# A nanobody against a bacterial glutaredoxin-domain protein

The target is a bacterial protein containing a glutaredoxin domain, and the binder is a nanobody of 113 residues, numbered here sequentially along the chain.

Target sequence: MAIVNAAIKQNIDWRYNRSGCSTCQKTQDFLDRHSLEAVEMVEAKKKALRAEDALNLAKSVDEIYATKGSNRFYFDLRQEKPNQDQLLAAMLGPTGNLRAPILKKGRILLVGFDEVNYSKILLD

Starting nanobody: QVQLVESGGGLVQPGRSLRLSCAASGYNLMFQEIAWYRQAPGKQRELVASIFSPRLINYADSVKGRFTISRDNGKNTVYLQMNSLKPEDTAVYYCNVNGRDYWGQGTQVTVSS

Computed backbone of the complex, before any changes:
Amino acid sequence: MAIVNAAIKQNIDWRYNRSGCSTCQKTQDFLDRHSLEAVEMVEAKKKALRAEDALNLAKSVDEIYATKGSNRFYFDLRQEKPNQDQLLAAMLGPTGNLRAPILKKGRILLVGFDEVNYSKILLD
Amino acid sequence: QVQLVESGGGLVQPGRSLRLSCAASGYNLMFQEIAWYRQAPGKQRELVASIFSPRLINYADSVKGRFTISRDNGKNTVYLQMNSLKPEDTAVYYCNVNGRDYWGQGTQVTVSS
Repeated sequence: MAIVNAAIKQNIDWRYNRSGCSTCQKTQDFLDRHSLEAVEMVEAKKKALRAEDALNLAKSVDEIYATKGSNRFYFDLRQEKPNQDQLLAAMLGPTGNLRAPILKKGRILLVGFDEVNYSKILLD
Repeated sequence: QVQLVESGGGLVQPGRSLRLSCAASGYNLMFQEIAWYRQAPGKQRELVASIFSPRLINYADSVKGRFTISRDNGKNTVYLQMNSLKPEDTAVYYCNVNGRDYWGQGTQVTVSS
């Protein structure tokens, strides 16, 4: 359920998107269905982000929800943190580039498309 | 090689409590979705409770308010606290990681007068 404060829609702070990516289209479809928008967006085909960028993103948040294929990961970076290899394994693709789609809302990072995670974090 | 070990089952009277434990050797449970399932004789295995994050905890309707799933970060262990046990809770209880088709021996819970 989308959160609306006096008809003001809560937005997503930052989005990483790759044009032509089917998973990224699932994210776009979700955003459209719920009238959500990102304040900033990076297009991966114009600027591919890499391992260093993944680590910098992780430093900017408290929690990461990541879905990669059938594997789902939850990291609470305020407590027992994953080591760097575990973090990158969840955030990078086979080429070593940052995976798209990614959404950032406040201090929560959503890596990959996962409707359960999206619904809980973006609509509640 | 991942091995999940369930423990804490037993024979108890209705209304009593048990705490089940799920531990894994050589595997970190803290970052994964962990679920408890149960299977009674002649029935299909059913989801009892799951924990992914503090915001994403689910329970079967039949156990809501009586069972609590939790995670102990320091012990790499997930628990199922079972209060107000009923005869219909009698089953073999299994823990599972990320819905994978990998099942251990389970732990037997029997609730009987």

The site centres on the target's strand residues E63, Y65 and N71 to F75. P82, N83 and Q86 lie to one side, and a helix carrying V116, N117 and K120 to the other. All structures here are predictions, and every effect on binding is computed from their interfaces, not measured. Each mutant is made from the best design so far, the reference, and compared with it.

## CDR2 at the target's tyrosines

In the starting design, the binder's S53 hydrogen-bonds to the target's Y65 and lies against both Y65 and Y74. S53->Y appears to impair predicted binding severely. The mutant has no reliable docked position, probably because a ring cannot fit where the small serine sits.

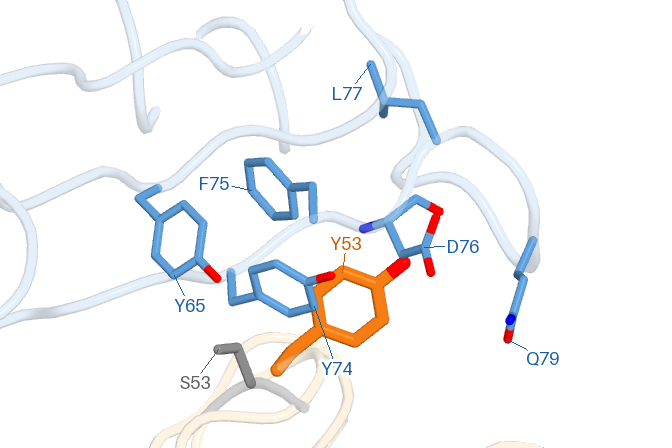
S53->Y laid onto the reference pose near the target's Y65 and Y74, with the old side chain gray, the new one orange and target residues blue. Each close-up shows one of several predicted models, with close polar atoms joined by dashes; the text goes by what most predictions agree on, which may be fewer bonds.

## CDR1 along the strand

The binder's F31 makes a main-chain hydrogen bond with the target's Y74, and its ring rests on F75, K81, P82 and Q86. One would expect the F31->Y mutant to bind more tightly than the reference. Tyrosine keeps all of this except the K81 contact and adds a hydrogen bond to the backbone of N83, while the binder's M30 loses touch with the target's E80. The new hydroxyl, reaching a polar group beyond the greasy patch, is the likely benefit. This mutant becomes the reference.

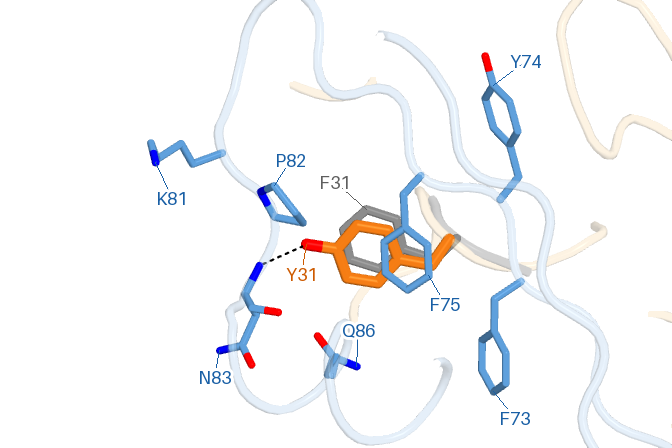
F31->Y beside the target's Y74, F75, P82, N83 and Q86.

Y31->H puts a smaller ring in place of that tyrosine, with its reach to the target's P82, N83 and Q86. The bond with the target is predicted to be about as strong as in the reference. Histidine gives up those outer contacts but keeps F75 and the main-chain bond, adds a hydrogen bond to the Y74 backbone, and M30 regains E80. These gains may offset the losses. Y31 stays.

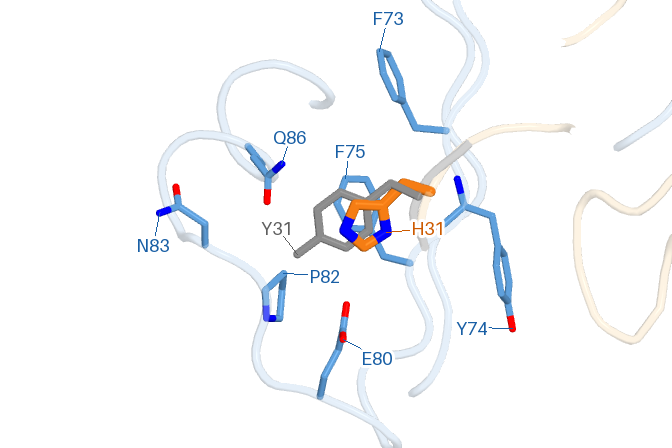
Y31->H near the target's Y74, F75, E80 and P82.

E33->W replaces the binder glutamate that forms a salt bridge with the target's R72. The mutant's affinity is estimated to be far lower than that of the reference, and no convincing complex emerges. Tryptophan both removes the charge and adds bulk, and either could be responsible.

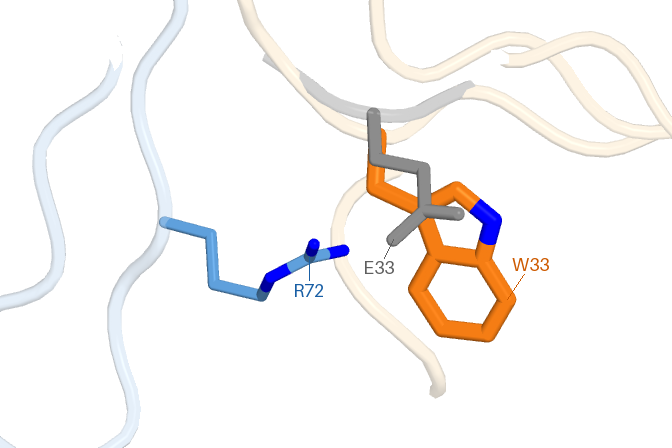
E33->W laid onto the reference pose beside the target's R72.

## The tip of CDR2

The binder's R55 pairs with the target's E63 and leans on K120. R55->K appears to weaken binding in the prediction. Lysine keeps both the salt bridge and the K120 contact, so the contacts do not explain the drop. Arginine's broad, flat guanidinium may simply engage the carboxylate better than an amine does.

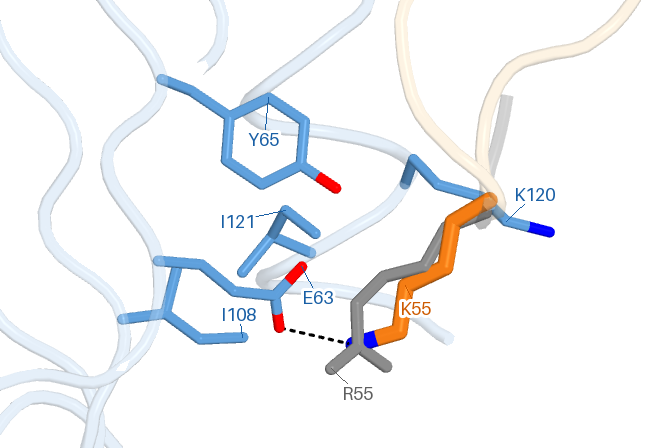
R55->K with the target's E63, Y65 and K120.

Next door, the binder's P54 sits against the ring of the target's Y74. One would expect the P54->M mutant to bind much more weakly than the reference. Methionine finds no lasting contact with the target, and the return of the contact between M30 and E80 does not compensate. Proline probably both shapes this turn and offers Y74 a compact surface.

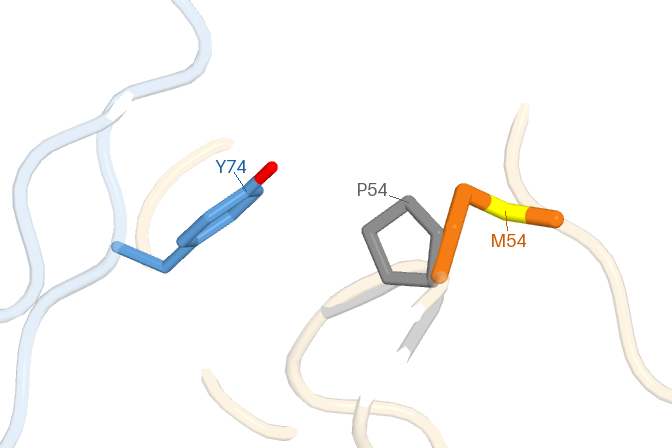
P54->M beside the target's Y74.

P54->L puts a branched side chain in place of the same proline against Y74. Here the bond with the target is predicted to be weaker than in the reference, though the loss is smaller than with methionine. Leucine only grazes the target's Y74, D76 and R78. Hydrophobicity alone, it seems, cannot replace proline's shape and rigidity.

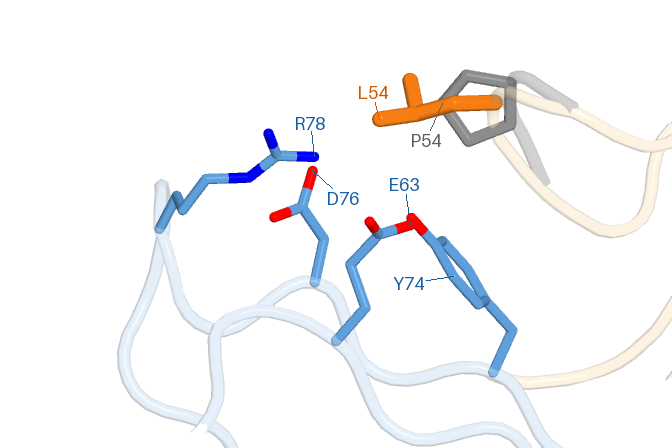
P54->L near the target's Y74, D76 and R78.

## CDR3 at the end of the strand

The binder's R100 hydrogen-bonds to the target's N71. The R100->V mutant's affinity is estimated to be close to that of the reference. Valine makes no persistent contact, while the binder's Y31 picks up one with the target's F73. The bond to N71 is probably worth little, as is common for exposed hydrogen bonds that compete with water. The mutation is not carried forward.

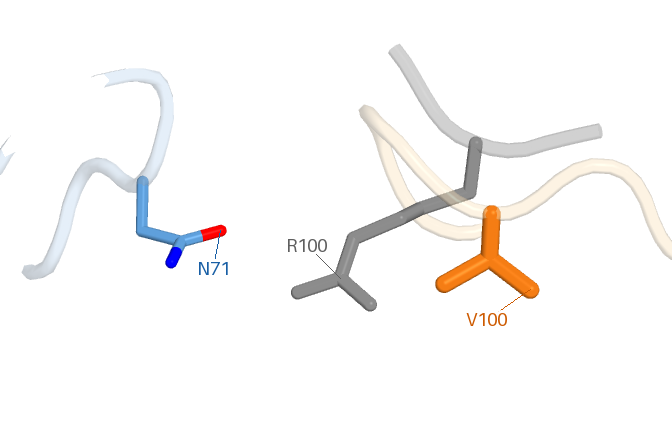
R100->V beside the target's N71.

## CDR2 facing the helix

R55->Y exchanges the binder arginine that spans the target's E63 and K120 for an aromatic residue. It appears to impair predicted binding drastically, and the nanobody no longer settles into a dependable pose. Tyrosine cannot form the salt bridge, and its rigid ring may fit poorly where a flexible chain lay.

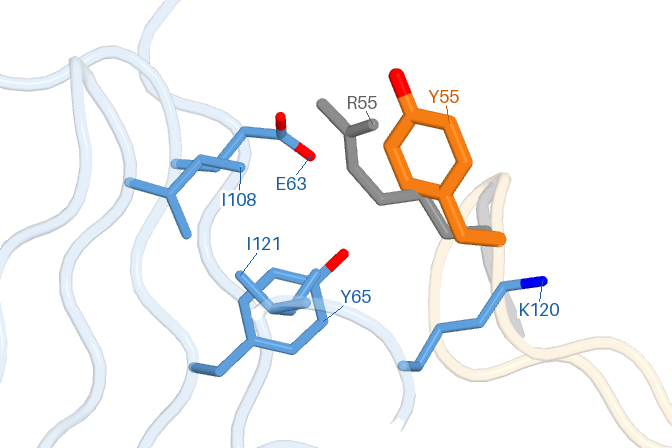
R55->Y near the target's E63, Y65 and K120.

The binder's L56 nestles against the target's Y65 and K120. One would expect the L56->K mutant to bind far more weakly than the reference. Its placement on the target is uncertain. A plausible reason is that it trades a hydrophobic contact for a positive charge close to the target's K120 and R72.

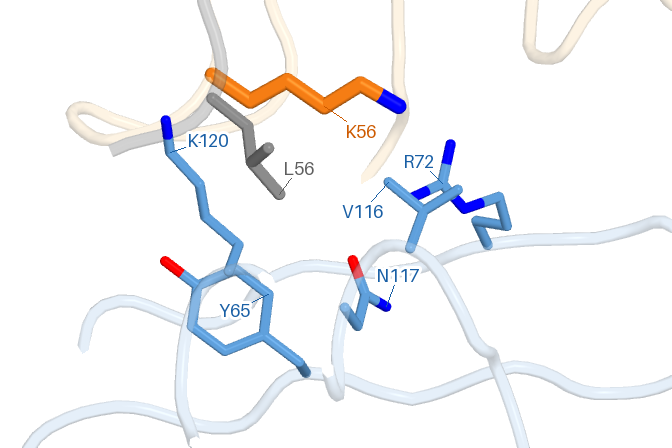
L56->K among the target's Y65, R72, V116 and K120.

## The outer edge of CDR1

The binder's N28 only brushes the target's Q86. With N28->T, the bond with the target is predicted to be about as strong as in the reference. Threonine makes no regular contact, which suggests that this position lies outside the working interface. N28 is retained.

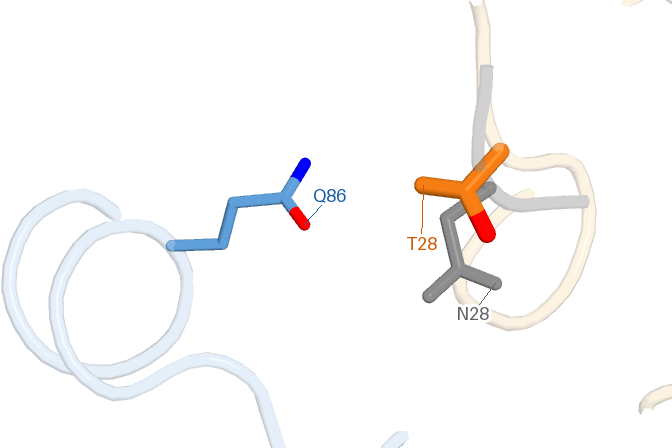
N28->T near the target's Q86.

## CDR2 around the target's Y65

L56->S puts a small polar residue in place of the binder leucine that touches the target's Y65 and K120. The mutant's affinity is estimated to be lower than that of the reference. Serine loses Y65 and scarcely reaches K120, and the neighbouring R55 loses its own K120 contact. Leucine's nonpolar bulk probably supports this corner, and removing it costs less than introducing lysine does.

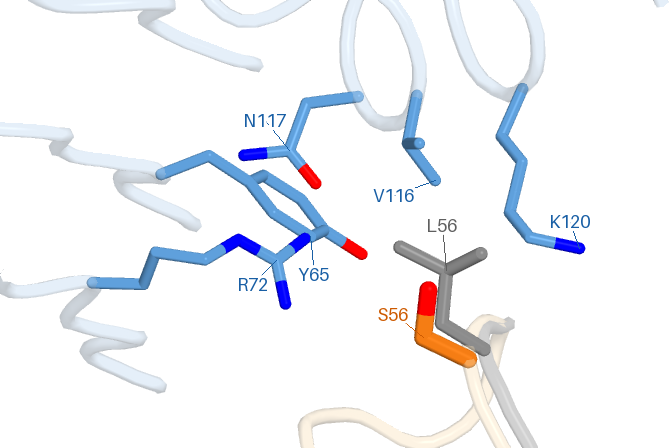
L56->S near the target's Y65, V116 and K120.

S53->I changes the binder serine that hydrogen-bonds to the target's Y65 and touches Y74. It appears to impair predicted binding heavily, leaving no trustworthy pose. Like tyrosine, isoleucine is larger than serine and cannot put a hydroxyl in the same place, so crowding and the lost hydrogen bond may both contribute.

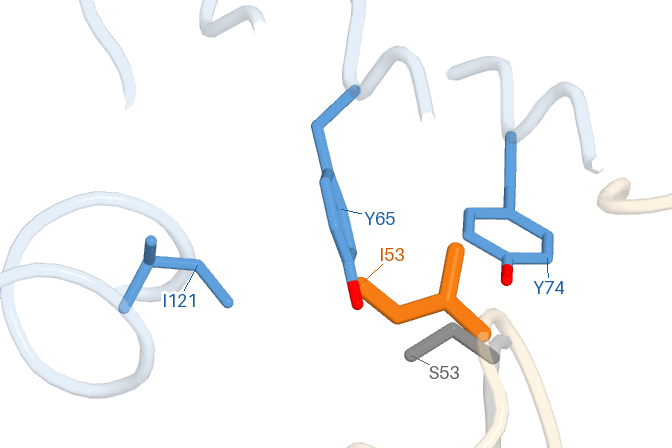
S53->I laid onto the reference pose with the target's Y65, Y74 and I121.

## CDR1 over the target's phenylalanines

The binder's Q32 lies against the target's F73. One would expect the Q32->M mutant to bind just about as tightly as the reference. Methionine makes the same contact, so a side chain of this length seems to serve with or without the amide. The reference keeps Q32.

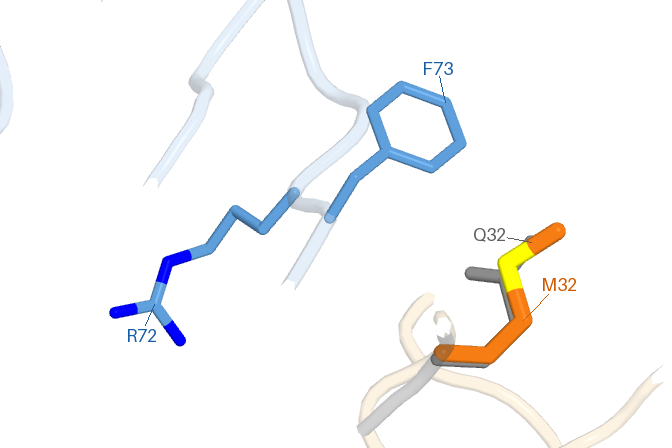
Q32->M beside the target's R72 and F73.

Y31->S removes the binder ring that covers the target's F75, P82 and Q86, along with the group that bonds to N83. The bond with the target is predicted to be weaker than in the reference. Serine keeps the main-chain bond to Y74 and some contact with F75, but nothing further out. Histidine also loses the outer contacts, yet it retains a ring and gains another hydrogen bond, so a ring with a polar group is probably what suits this position.

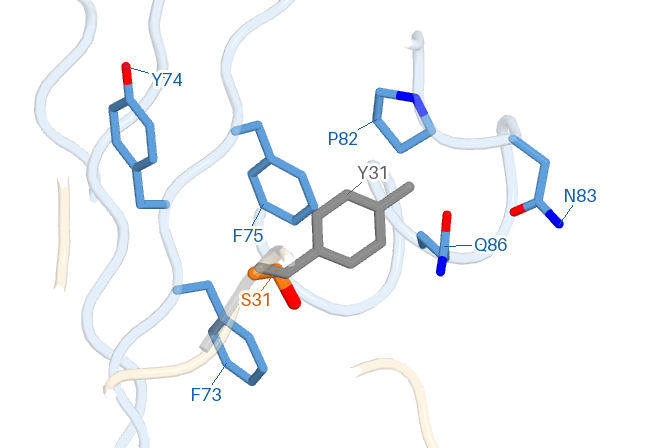
Y31->S near the target's Y74, F75, P82, N83 and Q86.

## The two ends of the CDR2 turn

R55->H shortens the binder side chain that reaches the target's E63 and K120. The mutant's affinity is estimated to be far below that of the reference, with no well-defined binding mode. Histidine is short and mostly neutral. Together with the lysine and tyrosine mutants, this suggests that the position needs a long, positively charged side chain.

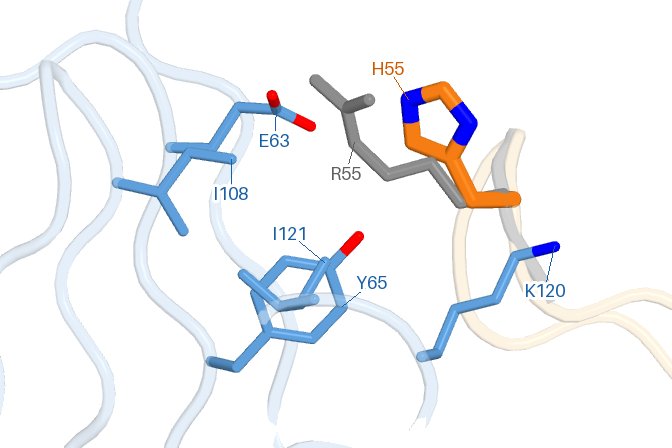
R55->H near the target's E63, Y65 and K120.

The binder's F52 sits in the middle of the site, against the target's Y65, R72, F73 and Y74. F52->L appears to improve predicted binding. Leucine touches the same residues, and the binder's E33 gains a main-chain hydrogen bond with the target's R72. The smaller side chain may let CDR1 settle closer to the strand without giving up hydrophobic contact. This mutant, which also carries Y31, becomes the reference.

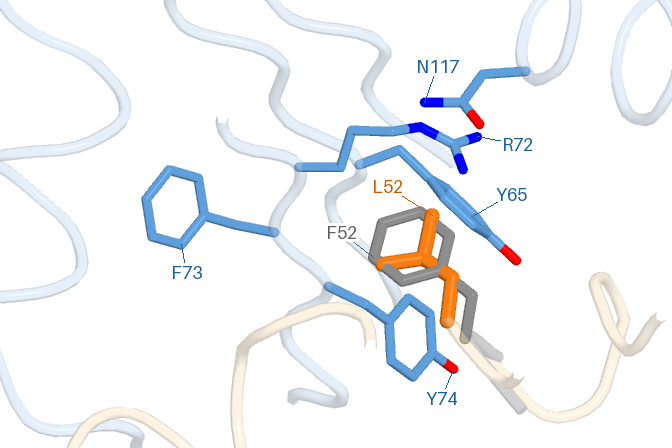
F52->L among the target's Y65, R72, F73 and Y74.

## CDR3 beside the interface

The binder's G99 has no consistent contact with the target. One would expect the G99->N mutant to bind about as tightly as the reference. Asparagine does not engage the target either, which presumably explains the lack of effect, and G99 stays.

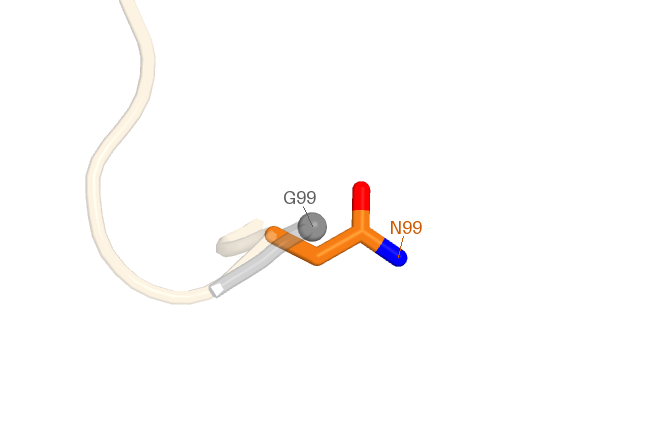
G99->N, with no target residue close enough to be drawn.

## The whole interface

The best design carries F31->Y and F52->L. It is predicted to bind better than the starting nanobody, with moderate confidence in the modelled interface.

Final nanobody: QVQLVESGGGLVQPGRSLRLSCAASGYNLMYQEIAWYRQAPGKQRELVASILSPRLINYADSVKGRFTISRDNGKNTVYLQMNSLKPEDTAVYYCNVNGRDYWGQGTQVTVSS

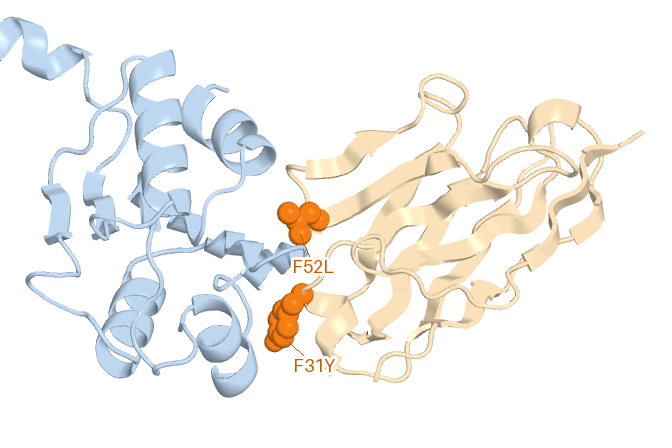
The final complex, with the target pale blue, the binder pale orange and the side chains that differ from the start as orange spheres.

The predictions favor a binder that grips the target's R72 to F75 strand with CDR1 and covers Y65 and Y74 with CDR2. In CDR1, binder positions 31 and 33 make main-chain hydrogen bonds to the target's Y74 and R72. Position 31 does best with a ring bearing a polar group, tyrosine or histidine, and position 33 with a glutamate facing R72. In CDR2, the preference is for leucine over phenylalanine at 52, a small serine at 53 to bond with Y65, proline at 54 against Y74, arginine at 55 for E63, and a nonpolar leucine at 56 against Y65 and K120.

The changes to avoid, by these predictions, are bulk at binder position 53, tryptophan at 33, serine at 31, longer hydrophobic chains at 54, and charged or small polar residues at 56. At 55, rings fare very badly and even lysine falls short. Positions 28, 32, 99 and 100 each accept the one substitution tried, with no clear predicted gain or loss.